A binder for this site on the DUF4913 domain-containing protein from Clavibacter must cover a helical surface rich in alanine and leucine while accommodating the acidic and basic side chains around it. Burying the nonpolar patch releases water, but burying a charge without a partner is costly.

Target sequence: MTDAFGWGDAPAASAAAQVFPDVDAFVRGFLAPAYRREVSPRGESRWDPEWWHHPEAVARLEALHLAWEALRLEGATGMSVWWRDHADYHLAVLMGPTGPFARTSATTESGEPLPCAPRPATTTTTGAAS

Starting 75-residue minibinder: NNMTAEEAFEMMKEEFEKLLAEGEDSIQEVYVAVLLKYNKMSRKIEASGNKKEMKELRKAMREFSDYFMEVFAAQ

Predicted structure:
Amino acid sequence: MTDAFGWGDAPAASAAAQVFPDVDAFVRGFLAPAYRREVSPRGESRWDPEWWHHPEAVARLEALHLAWEALRLEGATGMSVWWRDHADYHLAVLMGPTGPFARTSATTESGEPLPCAPRPATTTTTGAAS
Amino acid sequence: NNMTAEEAFEMMKEEFEKLLAEGEDSIQEVYVAVLLKYNKMSRKIEASGNKKEMKELRKAMREFSDYFMEVFAAQ
Repeated sequence: MTDAFGWGDAPAASAAAQVFPDVDAFVRGFLAPAYRREVSPRGESRWDPEWWHHPEAVARLEALHLAWEALRLEGATGMSVWWRDHADYHLAVLMGPTGPFARTSATTESGEPLPCAPRPATTTTTGAAS
Repeated sequence: NNMTAEEAFEMMKEEFEKLLAEGEDSIQEVYVAVLLKYNKMSRKIEASGNKKEMKELRKAMREFSDYFMEVFAAQ
């Protein structure tokens, strides 16, 4: 299985500098402006402007940030894979009415960036540092 | 011979756990390493035109994403 599909050929870990230094910068600088949805506490999509208070959100957004930094370097299809296989899945889980933002959603119209509250400067991923 | 989602997920999980057990990389670095191997494998399967195997591989990636999320959140 592995050799037939290139699994045994481990790609070298990229030394390329990250565009976003942490998940907070990634969410504010890319995700919130790019993924615009109508959100509300009673609708089908929900989003907490203080997302970092939700451990599941931190974990899933960290996975999205890591994948984004890697896949943006993967040729013409890398970002398509990122949207299809990572972003669409994680955001559906996070933003769904039974997800972690179910009771803490802001209200925004579909053309607006997802809101991000001001954040203390000390750390953006307190439980994620390892 | 089409790889199943279960087989692909177990392969990704085994690689993740192996690299993490070696103790030289963070869970984030290990996640990226496995993800890049997945991406290389997915490009080969897409080039072969095997849509069924591609669907299974994408399902495995979603399962691996949930596994990673659980490991990361348990930190």

Binder helix 2 lies against target Ala63, Leu66, Ala67 and Leu71, helix 3 reaches target Arg60, Asp85 and Tyr89, and helix 1 meets target Trp7. Each step edits the incumbent, the best design so far. All structures and binding outcomes here are computational estimates, not measurements.

## Step 1: Tyr38 and Asp66

Y38E+D66S is predicted to weaken binding greatly and is discarded. In the incumbent, Tyr38 hydrogen-bonds to target Asp85, while binder Asp66 pairs with target Arg60 and hydrogen-bonds to target Tyr89. The variant cannot be placed reliably. Glutamate may repel the target's aspartate, and serine cannot form a salt bridge, but their effects are inseparable here.

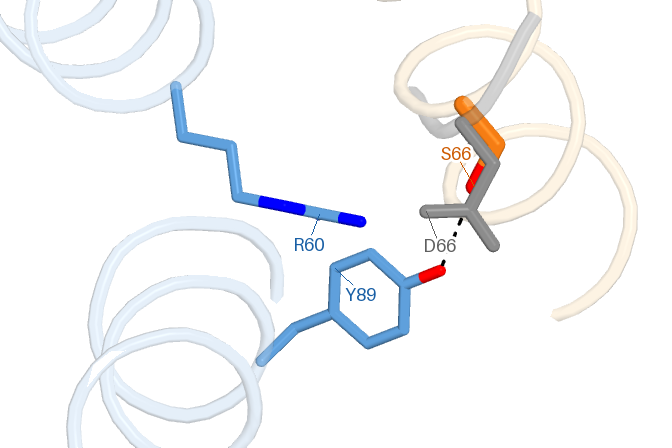
D66S beside target Arg60 and Tyr89, with the old side chain gray, the new one orange and target residues blue. In every panel, a dashed line is a polar contact in that particular model; the description keeps to bonds found in a majority of the models.

## Step 2: Arg62 and Phe72

R62H+F72K is predicted to strengthen binding and gives a new incumbent. On helix 3, His62 keeps arginine's packing against target Tyr89 and adds a hydrogen bond to the backbone of target Asp85. Binder Lys72 trades phenylalanine's packing for a salt bridge with target Glu62. Either polar contact could account for the gain.

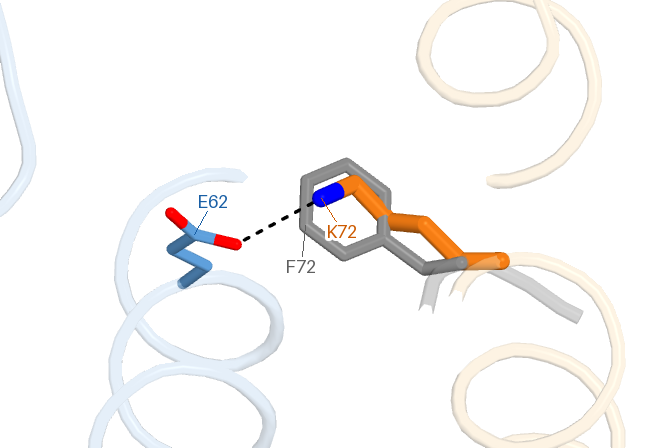
F72K near target Glu62, with the old binder superimposed on the new pose.

## Step 3: Glu15, Ala33 and Glu46

E15P+A33P+E46Q is expected to hurt badly and is dropped. Binder Pro15 still touches target Trp7, position 33 stays off the interface, and Gln46 reduces a salt bridge with target Arg84 to a hydrogen bond. Proline lacks the amide hydrogen that a helix uses, so helices 1 and 2 may also be destabilized.

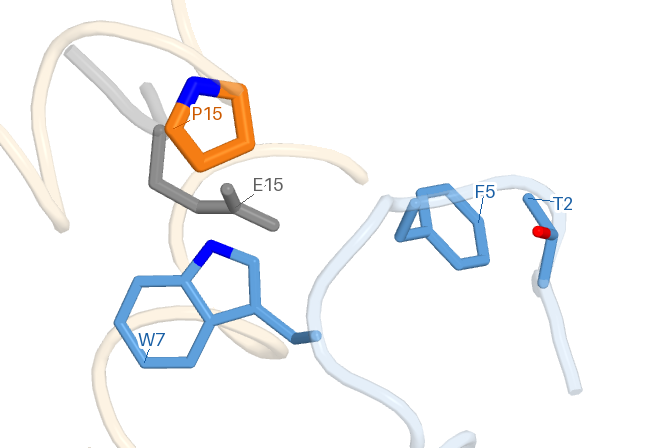
E15P with target Thr2, Phe5 and Trp7.

## Step 4: Ser65 and Asp66

S65D+D66K is computed to be strongly unfavorable, and the incumbent stays. Binder Asp65 gains a hydrogen bond to target His90, which serine only grazes, but Lys66 loses the bonds to target Arg60 and Tyr89. Placing a positive charge near that arginine plausibly adds to the cost.

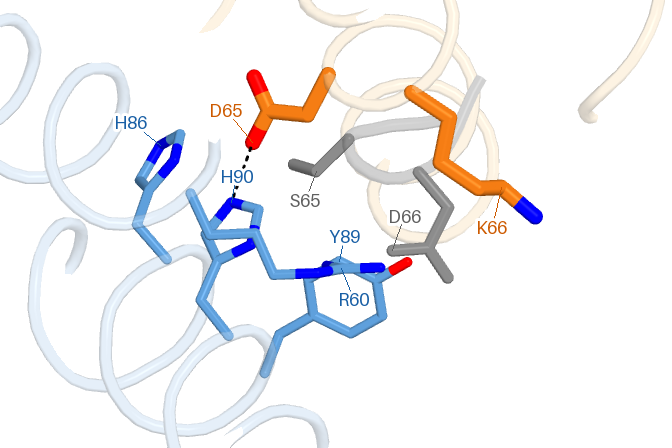
S65D+D66K with target Arg60, His86, Tyr89 and His90.

## Step 5: Ser65 and Asp66 revisited

With S65N+D66E, the design is predicted to bind far worse and is set aside. Glu66 preserves aspartate's salt bridge and hydrogen bond, and Asn65 bonds to target His86. However, the pose shifts, and helix 2 loses contacts with target Leu66 and Ala70. The larger side chains may satisfy their partners only by displacing the binder.

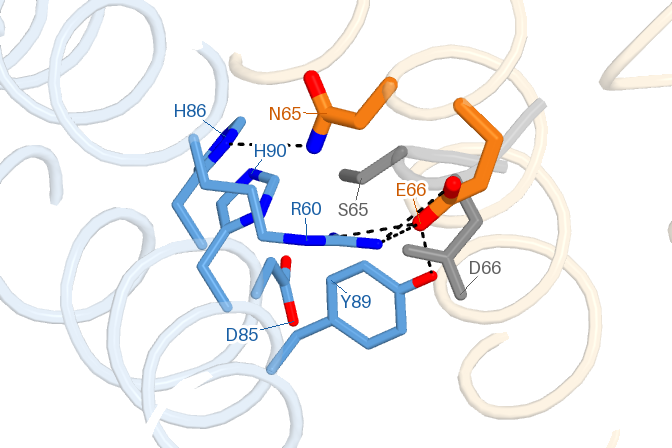
S65N+D66E with target Arg60, His86, Tyr89 and His90.

## Step 6: Met54 and Phe68

M54A+F68R is predicted to be very harmful and is rejected. Binder Met54 has little contact to lose, whereas Phe68 covers target Ala63 and Leu66. Arg68 instead bonds to the backbone of target Ala59, the binder moves, and its Tyr31 and Leu35 lose packing. A charge probably suits this nonpolar patch poorly.

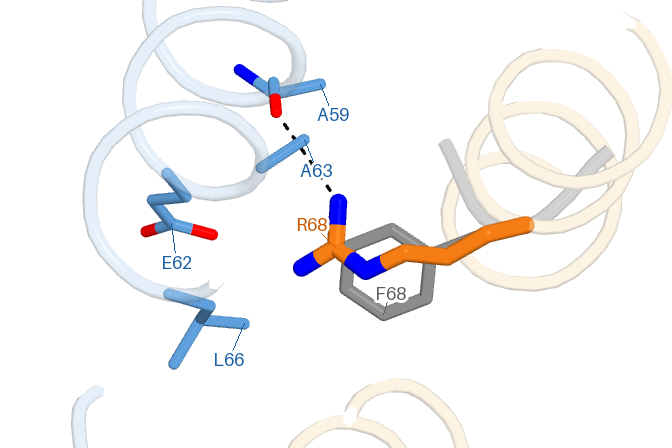
F68R with target Ala59, Glu62, Ala63 and Leu66.

## Step 7: Glu15 and Met41

E15G+M41W is predicted to be harmless but no better, so it is not kept. Binder Trp41 packs against target Phe5, where methionine has no steady contact, while Gly15 nearly releases target Trp7. Gains near the target's N-terminus may be offset by helix 2 losing contacts with target Leu66, Ala70 and Leu71.

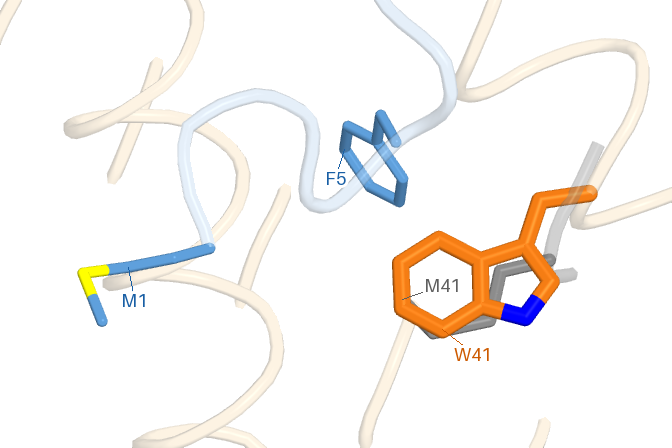
M41W with target Met1 and Phe5.

## Step 8: Asn39, Arg58 and Phe68

N39D+R58H+F68E is expected to hurt severely and is discarded. No dependable complex emerges. In the incumbent, Asn39 touches target Leu71, Arg58 pairs with target Asp85, and Phe68 covers nonpolar surface. Two new carboxylates facing hydrophobic residues could be costly, though no single edit can be blamed.

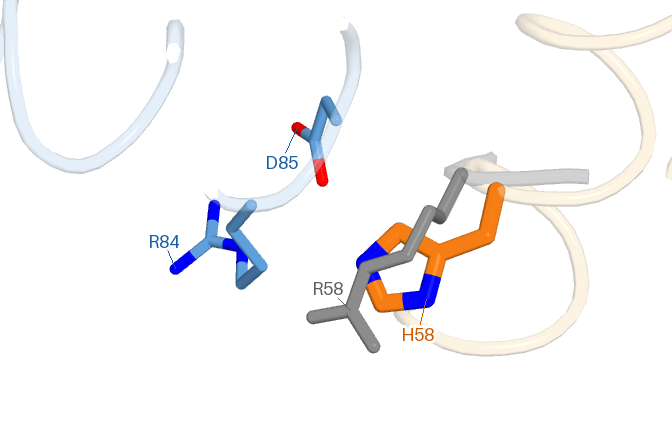
R58H near target Arg84 and Asp85, with the variant superimposed on the earlier pose.

## Step 9: Glu15 and Tyr31

E15S+Y31V is predicted to weaken binding sharply, leaving the incumbent in place. Binder Ser15 retains contact with target Trp7. On helix 2, Tyr31 spans target Ala63 and Leu66, but valine reaches only the leucine, and binder Leu35 loses target Leu71. Removing the ring is the likelier cause, despite new contacts elsewhere.

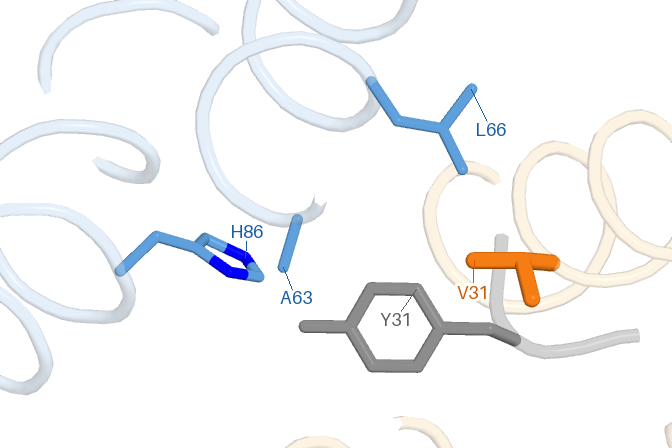
Y31V with target Ala63, Leu66 and His86.

## Step 10: Leu35, Lys72 and Ala73

L35V+K72F+A73I is computed to be favorable, and all three edits are carried forward. Val35 keeps leucine's contacts with target Ala67 and Leu71 and adds target His86. The restored Phe72 exchanges a salt bridge for packing against target Val58, Ala59 and Glu62. Ile73, unlike alanine, reaches target Pro55 and Ala59. Broader nonpolar coverage may outweigh the lost ion pair.

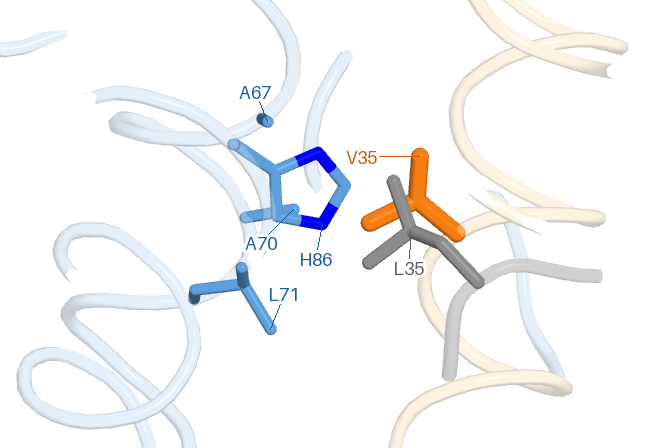
L35V with target Ala67, Ala70, Leu71 and His86.

## Step 11: Tyr38 and Ile73

The Y38Q+I73L variant is predicted to bind worse and is dropped. Leu73 touches the same target residues as isoleucine. Gln38, however, loses tyrosine's hydrogen bond and packing with target Asp85, suggesting that the shorter, flexible amide cannot replace a hydroxyl held out on a ring.

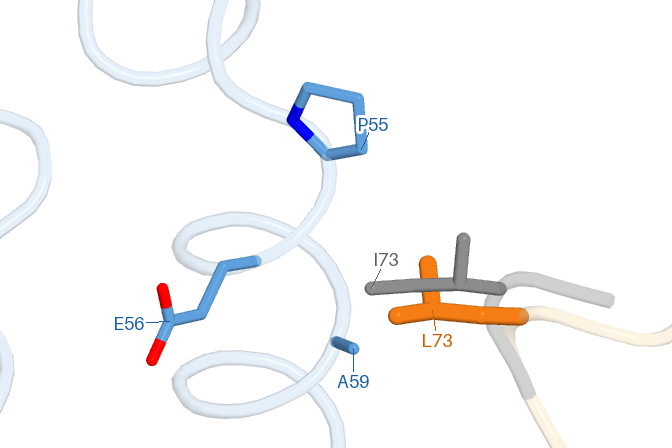
I73L with target Pro55, Glu56 and Ala59.

## Step 12: Asp66 and Phe72

D66T+F72L leaves predicted binding about the same, and the incumbent stands. Thr66 loses the salt bridge to target Arg60 but still hydrogen-bonds to target Tyr89. Leu72 keeps target Ala59 and Glu62 while losing Val58. The bridge thus appears dispensable here, perhaps because binder Gln28 gains a hydrogen bond to target Glu62.

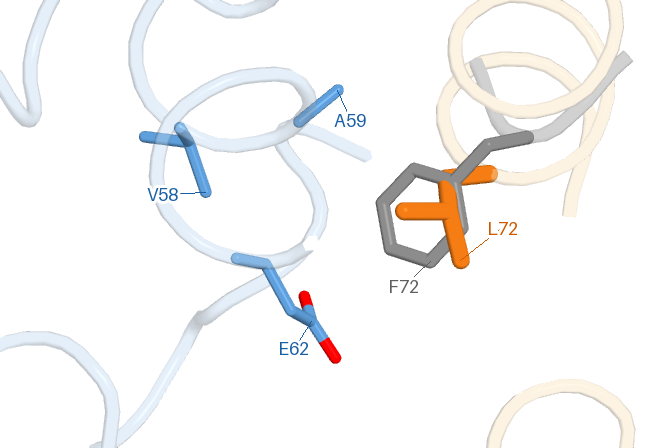
F72L with target Val58, Ala59 and Glu62.

## Step 13: Glu29 and Asn39

E29Q+N39K is expected neither to help nor to hurt and is not adopted. Binder position 29 stays out of contact. Lys39 keeps asparagine's packing against target Leu71 and adds hydrogen bonds to target Thr77 and the backbone of target Glu74. The added contacts do not explain the unchanged outcome.

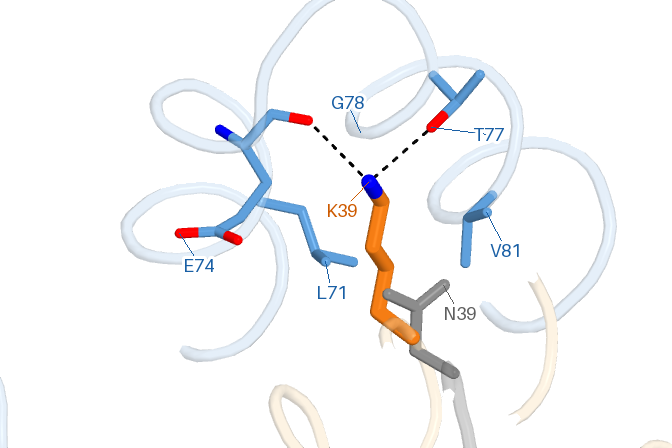
N39K with target Leu71, Glu74, Thr77 and Val81.

## Step 14: Glu29, Tyr31 and Asp66

E29L+Y31A+D66P is computed to be highly unfavorable and is rejected. The variant has no trustworthy pose. Binder Glu29 has no steady contact to lose, but Ala31 removes the ring covering target Ala63 and Leu66. Pro66 cannot reproduce the bonds to target Arg60 and Tyr89 and may distort helix 3.

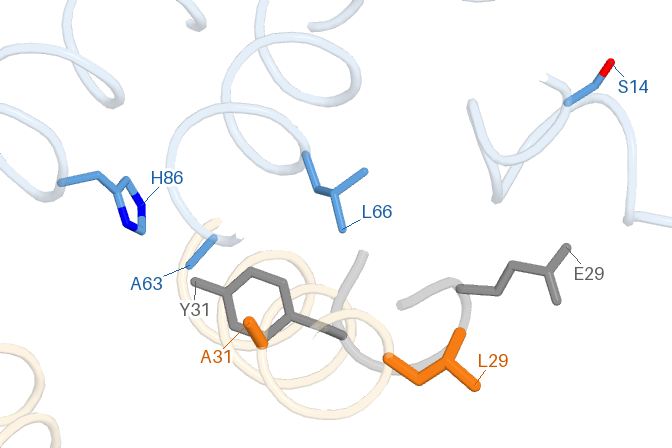
Y31A+E29L with target Ser14, Ala63, Leu66 and His86.

## Step 15: Arg43 and Phe68

R43L+F68V is predicted to be harmless, without displacing the incumbent. Binder Leu43 rests against target Thr77, which arginine only brushes. Val68 gives up target Ala63 and Leu66, but binder Phe72 leaves target Val58 and covers both, which may compensate for the missing ring.

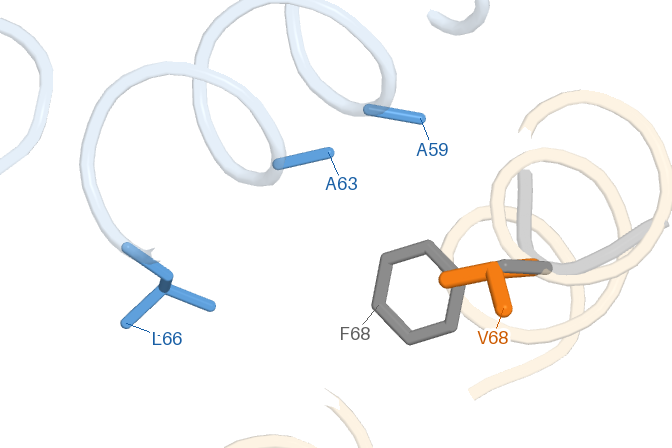
F68V with target Ala59, Ala63 and Leu66.

## Step 16: Arg58 and Phe68

With R58H+F68L, computed binding is essentially unchanged, and neither edit is kept. His58 replaces the salt bridge to target Asp85 with a hydrogen bond and relieves the like-charge approach to target Arg84, effects that may cancel. Leu68 scarcely reaches target Ala63, which binder Phe72 again takes up.

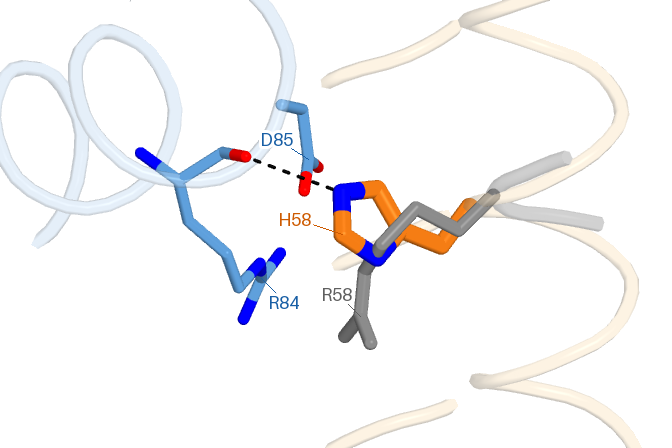
R58H with target Arg84 and Asp85.

## Step 17: Glu29, Val32 and Met54

E29N+V32N+M54K is predicted to weaken binding greatly and is discarded. Binder Asn29 remains off the interface. Asn32 sets a polar amide against target Leu66, valine's partner, and target Ala70. Lys54 replaces a glancing methionine contact with a positive charge near target Arg84. Desolvation, repulsion or both could be responsible.

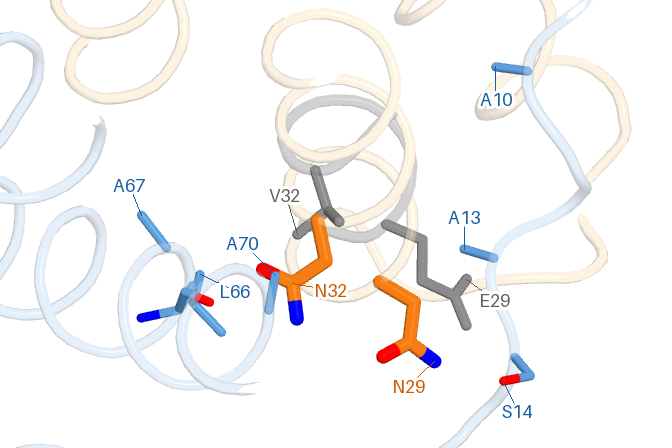
V32N+E29N with target residues including Leu66, Ala67 and Ala70.

## Step 18: Glu29 and Lys44

E29M+K44G is computed to be neutral, so the incumbent remains. Binder Met29 gains only a faint contact with target Ala13, and position 44 skims target Phe5 before and after. Both positions seem peripheral to the interface.

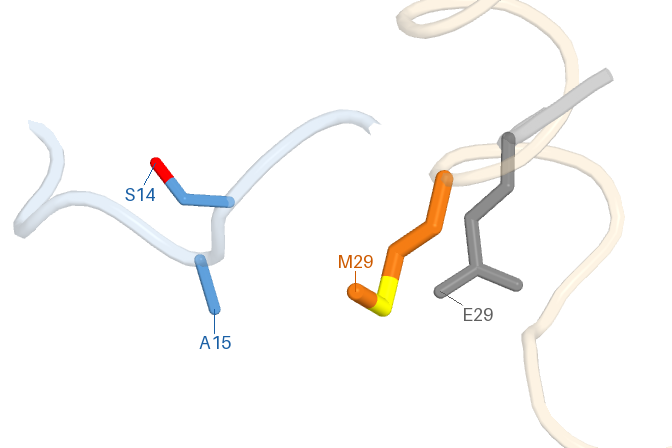
E29M with target Ser14 and Ala15.

## The resulting design

The best design comes from step 10. It carries L35V+R62H+A73I and is predicted to bind far better than the start, with a confidently modelled interface.

Final sequence: NNMTAEEAFEMMKEEFEKLLAEGEDSIQEVYVAVVLKYNKMSRKIEASGNKKEMKELRKAMHEFSDYFMEVFIAQ

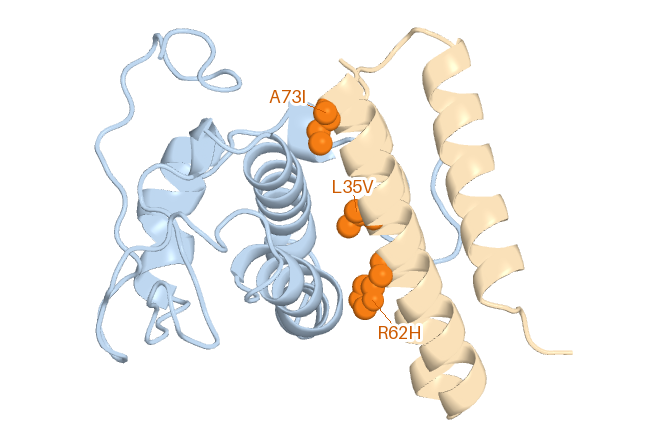
The final complex, with the target pale blue, the binder pale orange and side chains that differ from the start as orange spheres.

The predictions favor a nonpolar core on binder helices 2 and 3. Tyr31, Val32, Val35 and Leu36 cover the target's surface from Ala63 to Leu71, while binder Met69, Phe72 and Ile73 extend coverage toward target Pro55. Smaller hydrophobic residues are tolerated at binder position 68 or 72, each tested with phenylalanine at the other.

Around this core, they favor hydrogen-bonding side chains: binder Tyr38, His62 and arginine or histidine at 58 for target Asp85, and aspartate or threonine at 66 for target Tyr89. Because edits come in groups, individual preferences remain inferences. The predictions argue against helical prolines, small residues at 31, replacing Tyr38, charge at 68, a polar residue at 32, enlarging 65 and 66 together, and new positive charges beside target Arg60 or Arg84.